Client: The target is FK506-binding protein 1 from Saccharomyces cerevisiae.

Target sequence: SEVIEGNVKIDRISPGDGATFPKTGDLVTIHYTGTLENGQKFDSSVDRGSPFQCNIGVGQVIKGWDVGIPKLSVGEKARLTIPGPYAYGPRGFPGLIPPNSTLVFDVELLKVN

Starting antibody Fv: VH: QVQLQESGPGLVKPSETLSLTCTVSGFLSDLYQSHWVRQAPGKGLEWLGVINSKGETYYNTPFTSRLTISVDTSKNQFSLKLSSVTAADTAVYYCARETPLLSPHWGQGTLVTVSS VL: EIVLTQSPDFQSVTPKEKVTITCRASQSVEIFLHWYQQKPDQSPKLLIKHADMLASGIPSRFSGSGSGTDFTLTINSLEAEDAATYYCQQDYGIAQTFGQGTKLEIK

Here is the predicted structure of the unmutated complex.
């Protein structure tokens, strides 16, 4: 496992192109499934049937994504394990994500720009 | 594209109830938190409270006796009611919504004046 | 209640100068400190998320730093359009708070 800023852990599952990495502000297109450490799913673009898009590295998403997604290349599948301080911290997301939860995201980086 | 628009009466009489609705469009998630924030003229920003998609609420302490936030998922709307208003409740009222993952999107704000 | 105290309350500044605004939290908020800019008669606009992440569309002259209790917003070469009121905001707990604001004026 690779550990980066915020103790975010990256487990690479399937390689990408090894060449096209998102830069700050790039529009990324991603399929993801998010779970709590106990395996309980809280969100999934796969379940919705449409990929998620955001500009990465600019605070549009939780900080664990902003630091983790740029380490992936196009086509890569990875698991991001994101400790609470880089997710929702003590606040959580009431009714869905408990306080201080570590979040696990299975992600596939589909496209950059 | 996510858009939020506040609506409601711009003038409310003292002692009556201030009522606003925020209409959300372009939103794709069933899981969200919706916030109300206000700003009195010449003053700073004040967070009022939050409601999630299941209708659970948390109100800022000074407002717990007067504030009701509600959600209507079928209309993609959430609402603010503030009872027993005074001139001190005159403010621009903003709504905002966030999802798991995405940072909040804000409305453009609507001025509500409390005056006789 | 987590109190956010900004400094200074007001600063009159010349274009091209470096401006530093601070925000101190009454208890640790980790990285859950954000900066907003508000120009007269406009809604607040996100500048910096999670202490140091420059928001989309915000000029690179803006930067943020800090964690825990002490945070700084820096404008590295002030432009006339940066005259505004700046707010820090925390969402570490469910109840959010804002700093009292820092008003920047040109000249």
């Amino acid at each position: 496992s690779e550990v980066i800023e915020g103790n975010v852990k990256i487990d690479r599952i399937s390689p990408g192109d090894g060449a096209t990495f998102p830069k700050t502000g790039d529009l990324v297109t991603i399929h993801y499934t998010g779970t709590l450490e106990n395996g309980q799913k809280f969100d999934s673009s796969v379940d919705r049937g449409s990929p998620f898009q955001c500009n990465i590295g600019v605070g549009q998403v939780i900080k664990g994504w902003d630091v983790g997604i740029p380490k992936l290349s196009v086509g890569e599948k990875a698991r991001l394990t994101i400790p609470g301080p880089y997710a929702y911290g003590p606040r959580g997301f009431p009714g869905l994500i408990p306080p201080n939860s570590t979040l696990v995201f299975d992600v596939e980086l589909l496209k950059v720009n | 594209q996510v858009q939020l628009q506040e609506s409601g009466p711009g003038l409310v009489k003292p002692s009556e109830t201030l009522s606003l609705t925020c209409t959300v469009s372009g939103f794709l998630s069933d899981l969200y938190q919706s916030h109300w924030v206000r700003q009195a003229p010449g003053k700073g920003l004040e967070w009022l409270g939050v409601i999630n998609s299941k209708g659970e609420t948390y109100y800022n302490t000074p407002f717990t006796s007067r504030l009701t936030i509600s959600v209507d998922t079928s209309k993609n709307q959430f609402s603010l009611k503030l009872s027993s208003v005074t001139a001190a409740d005159t403010a621009v009222y903003y709504c905002a919504r966030e999802t798991p993952l995405l940072s909040p999107h804000w409305g453009q704000g609507t001025l509500v004046t409390v005056s006789s | 209640e987590i109190v956010l105290t900004q400094s200074p309350d007001f600063q009159s500044v010349t274009p091209k100068e470096k401006v530093t605004i601070t925000c101190r939290a009454s208890q640790s908020v980790e990285i859950f400190l954000h900066w907003y800019q508000q120009k007269p008669d406009q809604s607040p606009k996100l500048l910096i998320k999670h202490a140091d992440m420059l928001a989309s569309g915000i000029p690179s002259r803006f930067s943020g730093s800090g964690s825990g209790t002490d945070f700084t917003l820096t404008i590295n070469s002030l432009e006339a359009e940066d005259a505004a009121t700046y707010y820090c905001q925390q969402d570490y707990g469910i109840a959010q708070t804002f700093g009292q604001g820092t008003k920047l004026e040109i000249k």

Consultant: The structures and binding effects here, however plausible, are computed rather than measured.

Client: Numbering each chain sequentially, the first step is heavy L102N, at a leucine resting on target F52. Do we lose affinity?

Consultant: No, predicted affinity is kept. Asparagine still meets F52, so that contact apparently doesn't require leucine. The start remains our baseline, which only an improvement replaces.

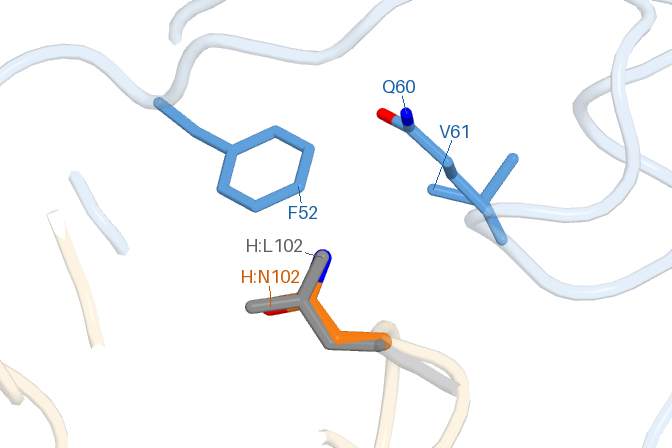
Heavy L102N near target F52, Q60 and V61, with the old side chain gray, the new one orange and target residues blue. Here and below, any dashes link polar atoms that lie close in one sampled model; the text goes by what most predictions agree on, which may be fewer bonds.

Client: Heavy L101 sits among target Y32, F52, I62, W65 and F105, its backbone hydrogen-bonded to I62 and Y88. How does L101I change binding?

Consultant: It leaves predicted binding as is. Isoleucine loses the Y88 bond but touches the same four aromatics, which may be what matters in this hydrophobic pocket.

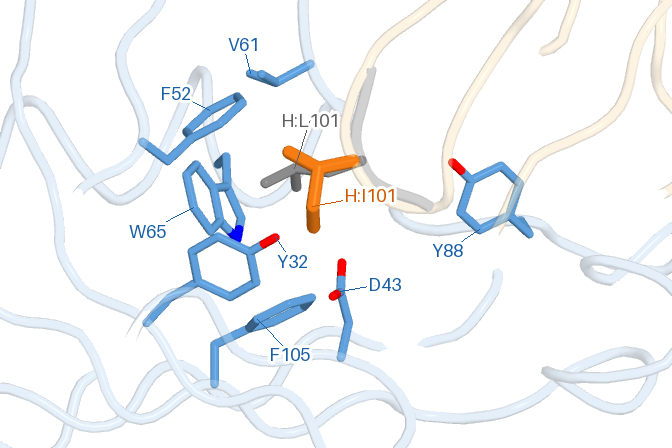
Heavy L101I among target Y32, F52, W65 and F105.

Client: Light H50 touches target I62 and K63. True or false: H50D changes binding very little.

Consultant: True, as modelled. Aspartate gives up I62 but keeps the contact and backbone hydrogen bond with K63. Its negative charge near that lysine may compensate.

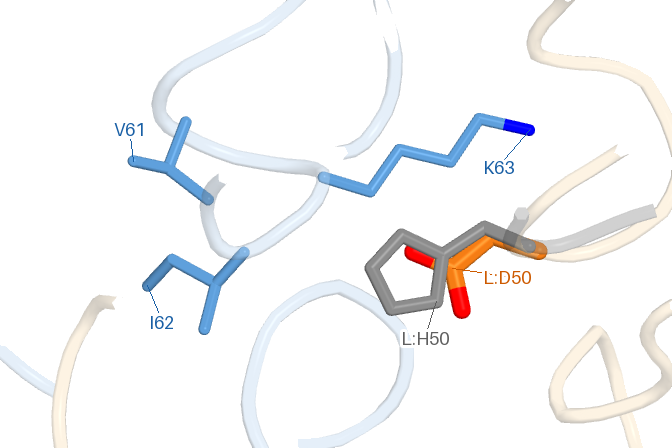
Light H50D beside target I62 and K63.

Client: Light M53 lies against target G57, K63 and D66. If we combine light H50W/M53E with heavy L102I, at the F52 contact, do we lose affinity?

Consultant: No, computed affinity holds. Isoleucine keeps target F52, and tryptophan spreads over G59 and V61 through K63. Glutamate forms a salt bridge with K63 but sits near the negative D66, so gains and costs may cancel.

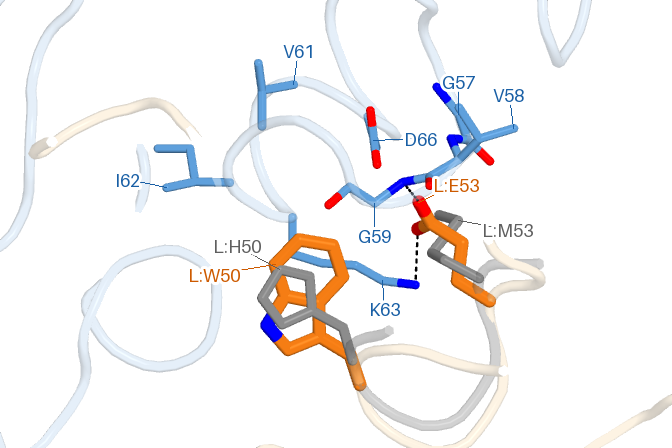
Light H50W/M53E near target G59, I62, K63 and D66.

Client: Explain briefly what heavy L102H, replacing the leucine on target F52, does to binding.

Consultant: Predicted binding stays level. Histidine touches target Q60 instead, suggesting that this position's F52 contact is dispensable.

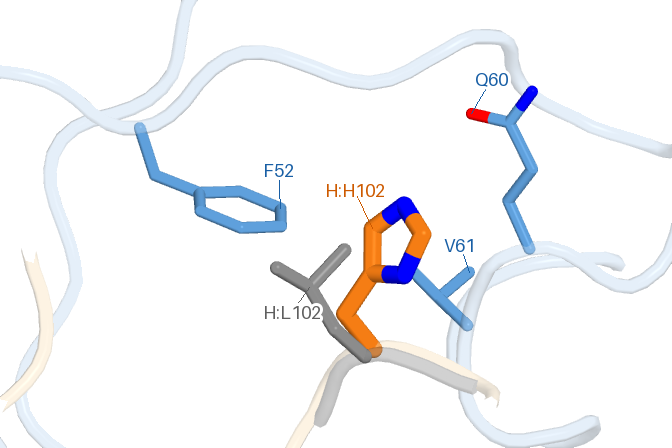
Heavy L102H with target F52 and Q60.

Client: Heavy Q33 leans on target F93 and P94. True or false: Q33F makes little difference.

Consultant: False; predicted binding deteriorates. Phenylalanine touches the same pair, but heavy L101 loses target F105, and light D91 loses its backbone bond to target R91. The rigid ring may shift how the antibody sits. We keep glutamine.

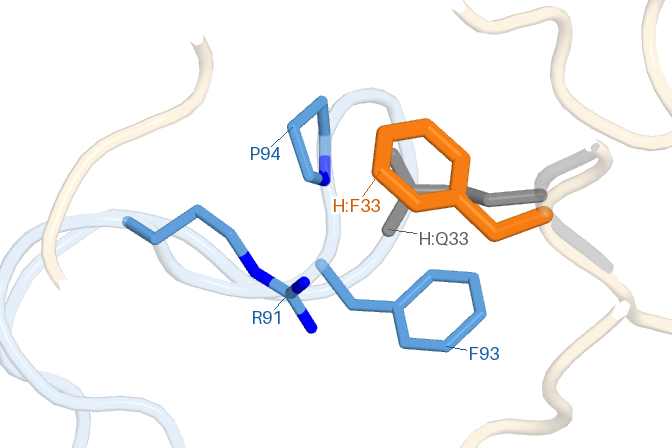
Heavy Q33F beside target R91, F93 and P94.

Client: If we make light M53T, removing the methionine on target G57, K63 and D66, do we lose affinity?

Consultant: No, we gain predicted affinity, and this becomes the baseline. Threonine touches target V58 and hydrogen-bonds to K63. A short polar side chain probably suits this partly charged surface, even though two backbone hydrogen bonds disappear elsewhere.

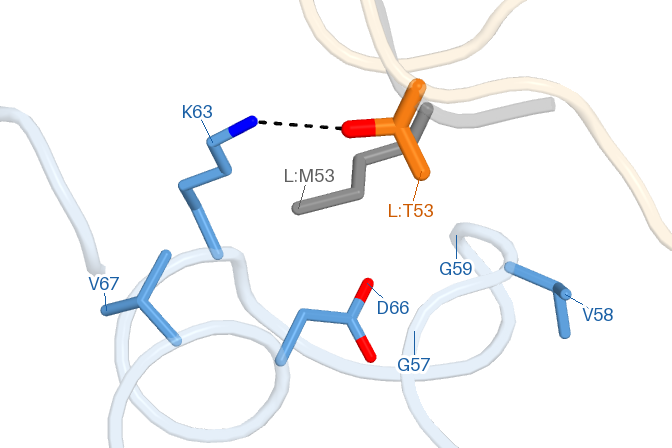
Light M53T near target V58, K63 and D66.

Client: Heavy Y32 grazes target F93, heavy Q33 meets F93 and P94, and light F32 covers target P85 and A87 through G89. How does heavy Y32P/Q33L with light F32M change binding?

Consultant: It is expected to stay about the same. Both heavy positions keep their partners, while methionine reaches only target Y88. Light D91 loses its salt bridge to target R91, perhaps offset by new contacts elsewhere with target R48, R91 and P94. The individual effects can't be separated.

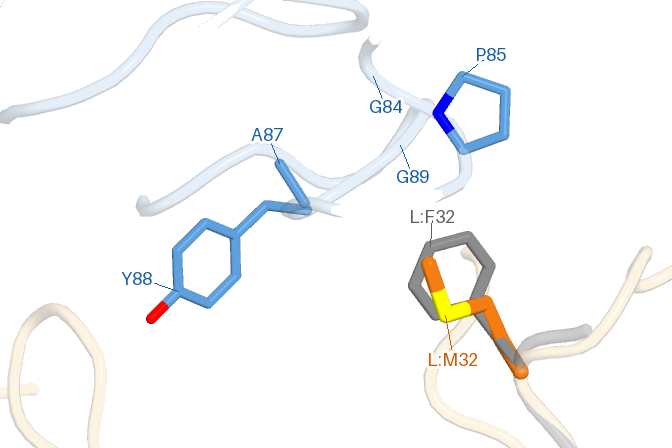
Light F32M beside target P85, A87, Y88 and G89.

Client: Light G93 only brushes target R91. True or false: G93D changes binding very little.

Consultant: True, in the prediction. Aspartate hardly reaches the arginine either and forms no salt bridge, which probably explains why the opposite charge adds nothing.

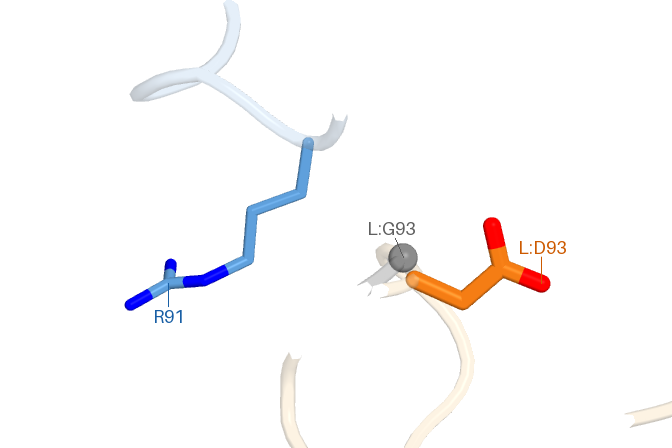
Light G93D near target R91.

Client: If we make heavy L102H on the baseline carrying light T53, again replacing the leucine on target F52, do we lose affinity?

Consultant: No, modelled affinity is kept. This time histidine touches both F52 and Q60 of the target, another sign of a tolerant position.

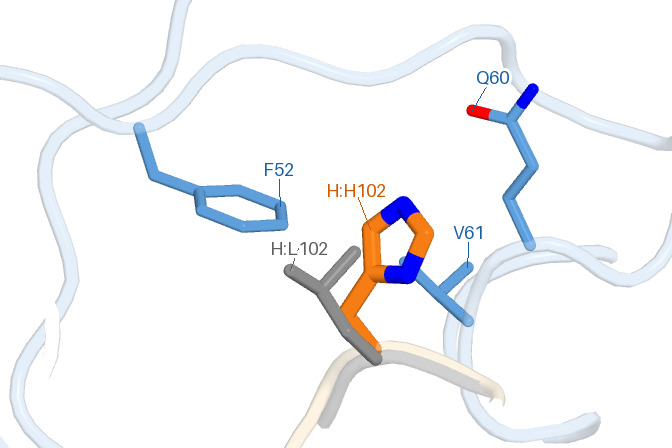
Heavy L102H alongside target F52, Q60 and V61.

Client: Heavy L101 fills the target's aromatic pocket and touches V61 and I62. What does L101M do to binding?

Consultant: Computed binding is unchanged. Methionine keeps the four aromatics but loses V61, I62 and both backbone bonds. Heavy T99 and P100 gain backbone bonds to target Y88, possibly making up the difference.

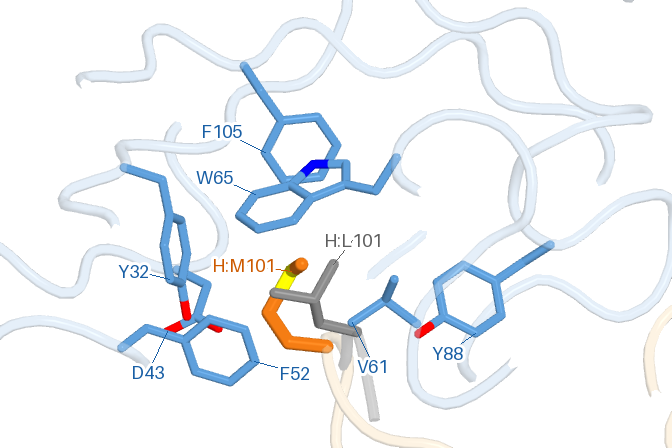
Heavy L101M among target Y32, F52, W65 and F105.

Client: Back to light G93, at the fringe of target R91. True or false: G93E has little effect.

Consultant: True, as predicted. Glutamate is longer than aspartate yet still only skims R91, so this seems a poor place from which to pair charges.

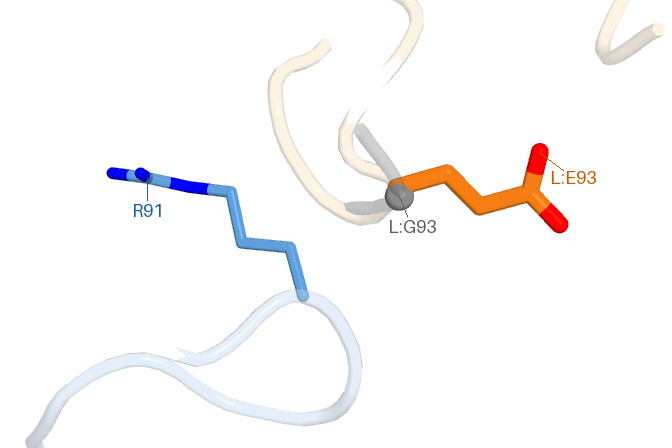
Light G93E near target R91.

Client: Heavy Q33 contacts target F93 and P94, heavy E56 grazes G95, and light H50 meets I62 and K63. With heavy Q33W/E56I and light H50D, do we lose affinity?

Consultant: Yes, predicted affinity falls, so the baseline stands. Tryptophan adds target R91 and a hydrogen bond to the P94 backbone, isoleucine stays peripheral, and aspartate keeps only K63. Meanwhile heavy L101 loses target I62 and F105. The earlier Q33F result makes the bulky ring a suspect, though this step doesn't isolate it.

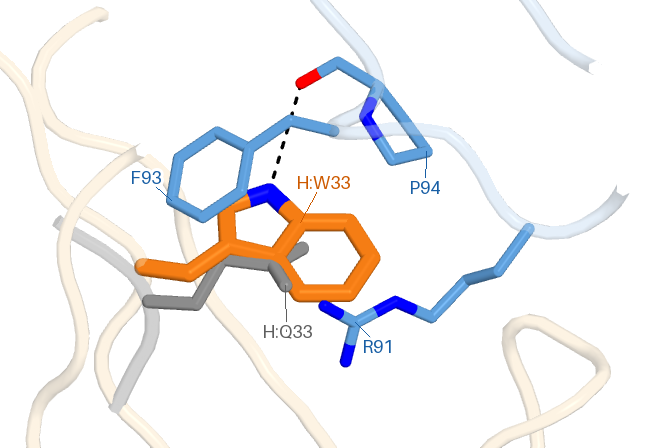
Heavy Q33W beside target R91, F93 and P94.

Client: Heavy P100 rests on target F93 and L96 in this baseline. How does P100V change binding?

Consultant: It slightly boosts predicted binding and joins the baseline. Valine keeps both contacts and adds target F42, D43 and Y88. Its branched side chain may fill this largely hydrophobic patch better, although heavy L101 loses its backbone bond to target I62.

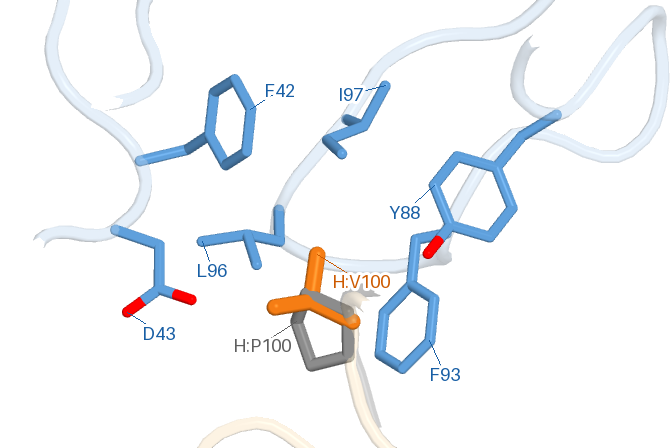
Heavy P100V among target F42, D43, Y88, F93 and L96.

Client: Light I31 lies against target K63 and Y86. True or false: I31R changes binding very little.

Consultant: True, as computed. Arginine leaves K63 and scarcely reaches Y86, but heavy L101 regains its bond to target I62, which may balance the loss.

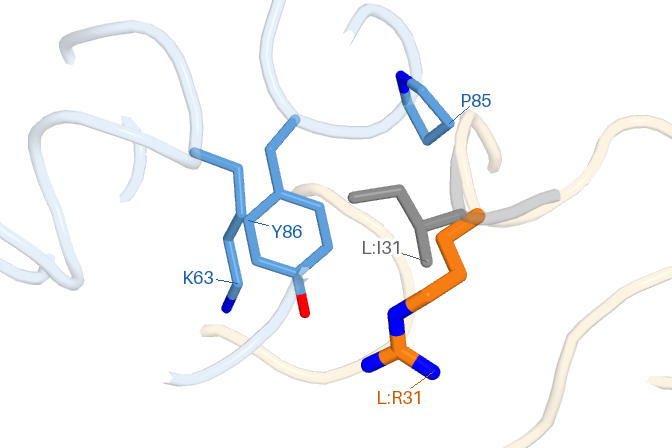
Light I31R near target K63, P85 and Y86.

Client: Heavy S53 has no stable target contact, heavy L101 occupies the aromatic pocket, and light G93 brushes target R91. If we make heavy S53F/L101M with light G93S, do we lose affinity?

Consultant: No, we gain a little in the prediction, and all three enter the baseline. Phenylalanine reaches target L96, methionine keeps the four aromatics, and serine remains marginal. L101M alone was neutral on an earlier baseline, so the new hydrophobic contact is a plausible contributor, but the credit belongs to the set.

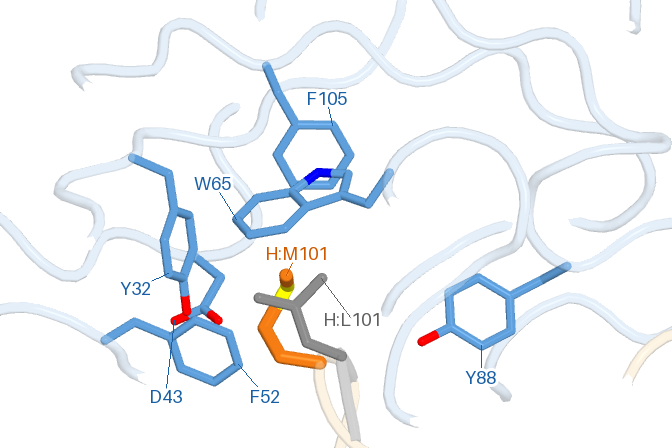
Heavy L101M surrounded by target Y32, F52, W65 and F105.

Client: Light I94 touches target R91 and P94. How does I94V affect binding?

Consultant: It leaves modelled binding as is. The shorter valine keeps R91 and lets go of P94, suggesting that the latter contact contributes little.

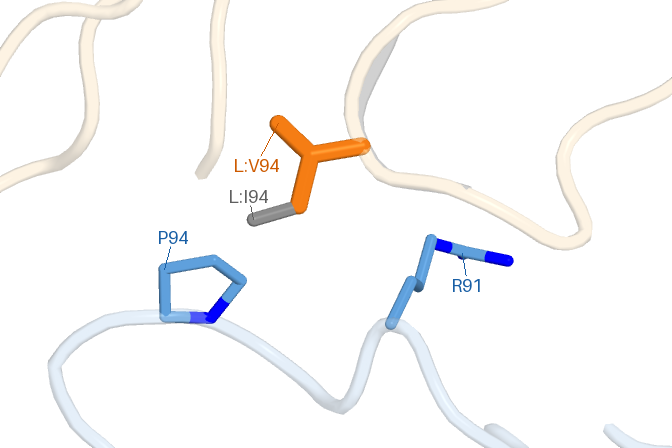
Light I94V beside target R91 and P94.

Client: Light I31 contacts target K63 and Y86, light L54 skims G57 and V58, and light A55 skims V58. True or false: light I31L/L54V/A55I changes binding very little.

Consultant: False; predicted binding deteriorates. Leucine and valine keep the old partners, the new isoleucine reaches target G59, and light I94 loses target R91. These small shifts don't clearly explain the drop or single out a mutation.

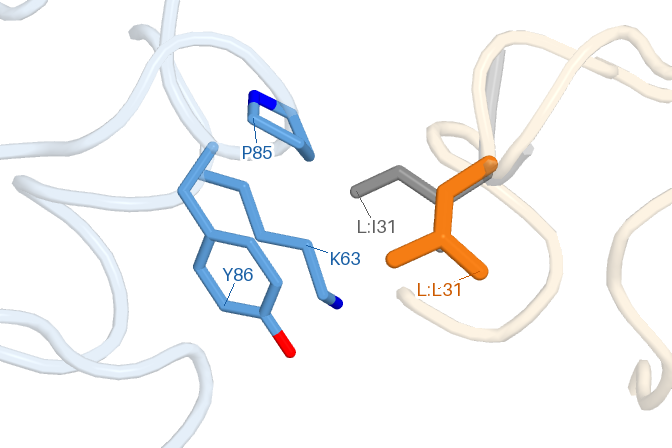
Light I31L near target K63, P85 and Y86.

Client: Which design comes out best overall?

Consultant: The one carrying heavy S53F/P100V/L101M and light M53T/G93S. Its predicted binding is far better than the start's, and its interface is modelled with confidence.

Final sequence: VH: QVQLQESGPGLVKPSETLSLTCTVSGFLSDLYQSHWVRQAPGKGLEWLGVINFKGETYYNTPFTSRLTISVDTSKNQFSLKLSSVTAADTAVYYCARETVMLSPHWGQGTLVTVSS VL: EIVLTQSPDFQSVTPKEKVTITCRASQSVEIFLHWYQQKPDQSPKLLIKHADTLASGIPSRFSGSGSGTDFTLTINSLEAEDAATYYCQQDYSIAQTFGQGTKLEIK

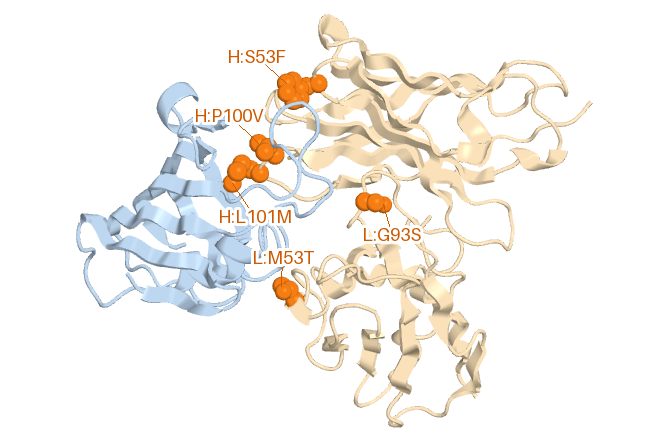
The final complex, with the target pale blue, the binder pale orange and side chains that differ from the start as orange spheres.

Client: What does this target want from a binder?

Consultant: The predictions favor a hydrophobic tip on the third heavy-chain loop. Leucine, isoleucine or methionine at heavy 101 suits the pocket of target Y32, F52, W65 and F105, and valine slightly outdoes proline at heavy 100. Phenylalanine at heavy 53 may help by covering target L96, though it appears only in combination.

Around that core, they favor small, polar threonine at light 53, beside target K63. The best design also keeps salt bridges from light D52 and D91 to target K63 and R91 respectively, and hydrogen bonds from heavy S103 to the target's G59 and Q60 backbone, though no step tests those positions.

Heavy 102 tolerates varied side chains, and acids at light 93 bring no predicted gain. The changes to avoid are bulky aromatics at heavy 33 and the light I31L/L54V/A55I combination.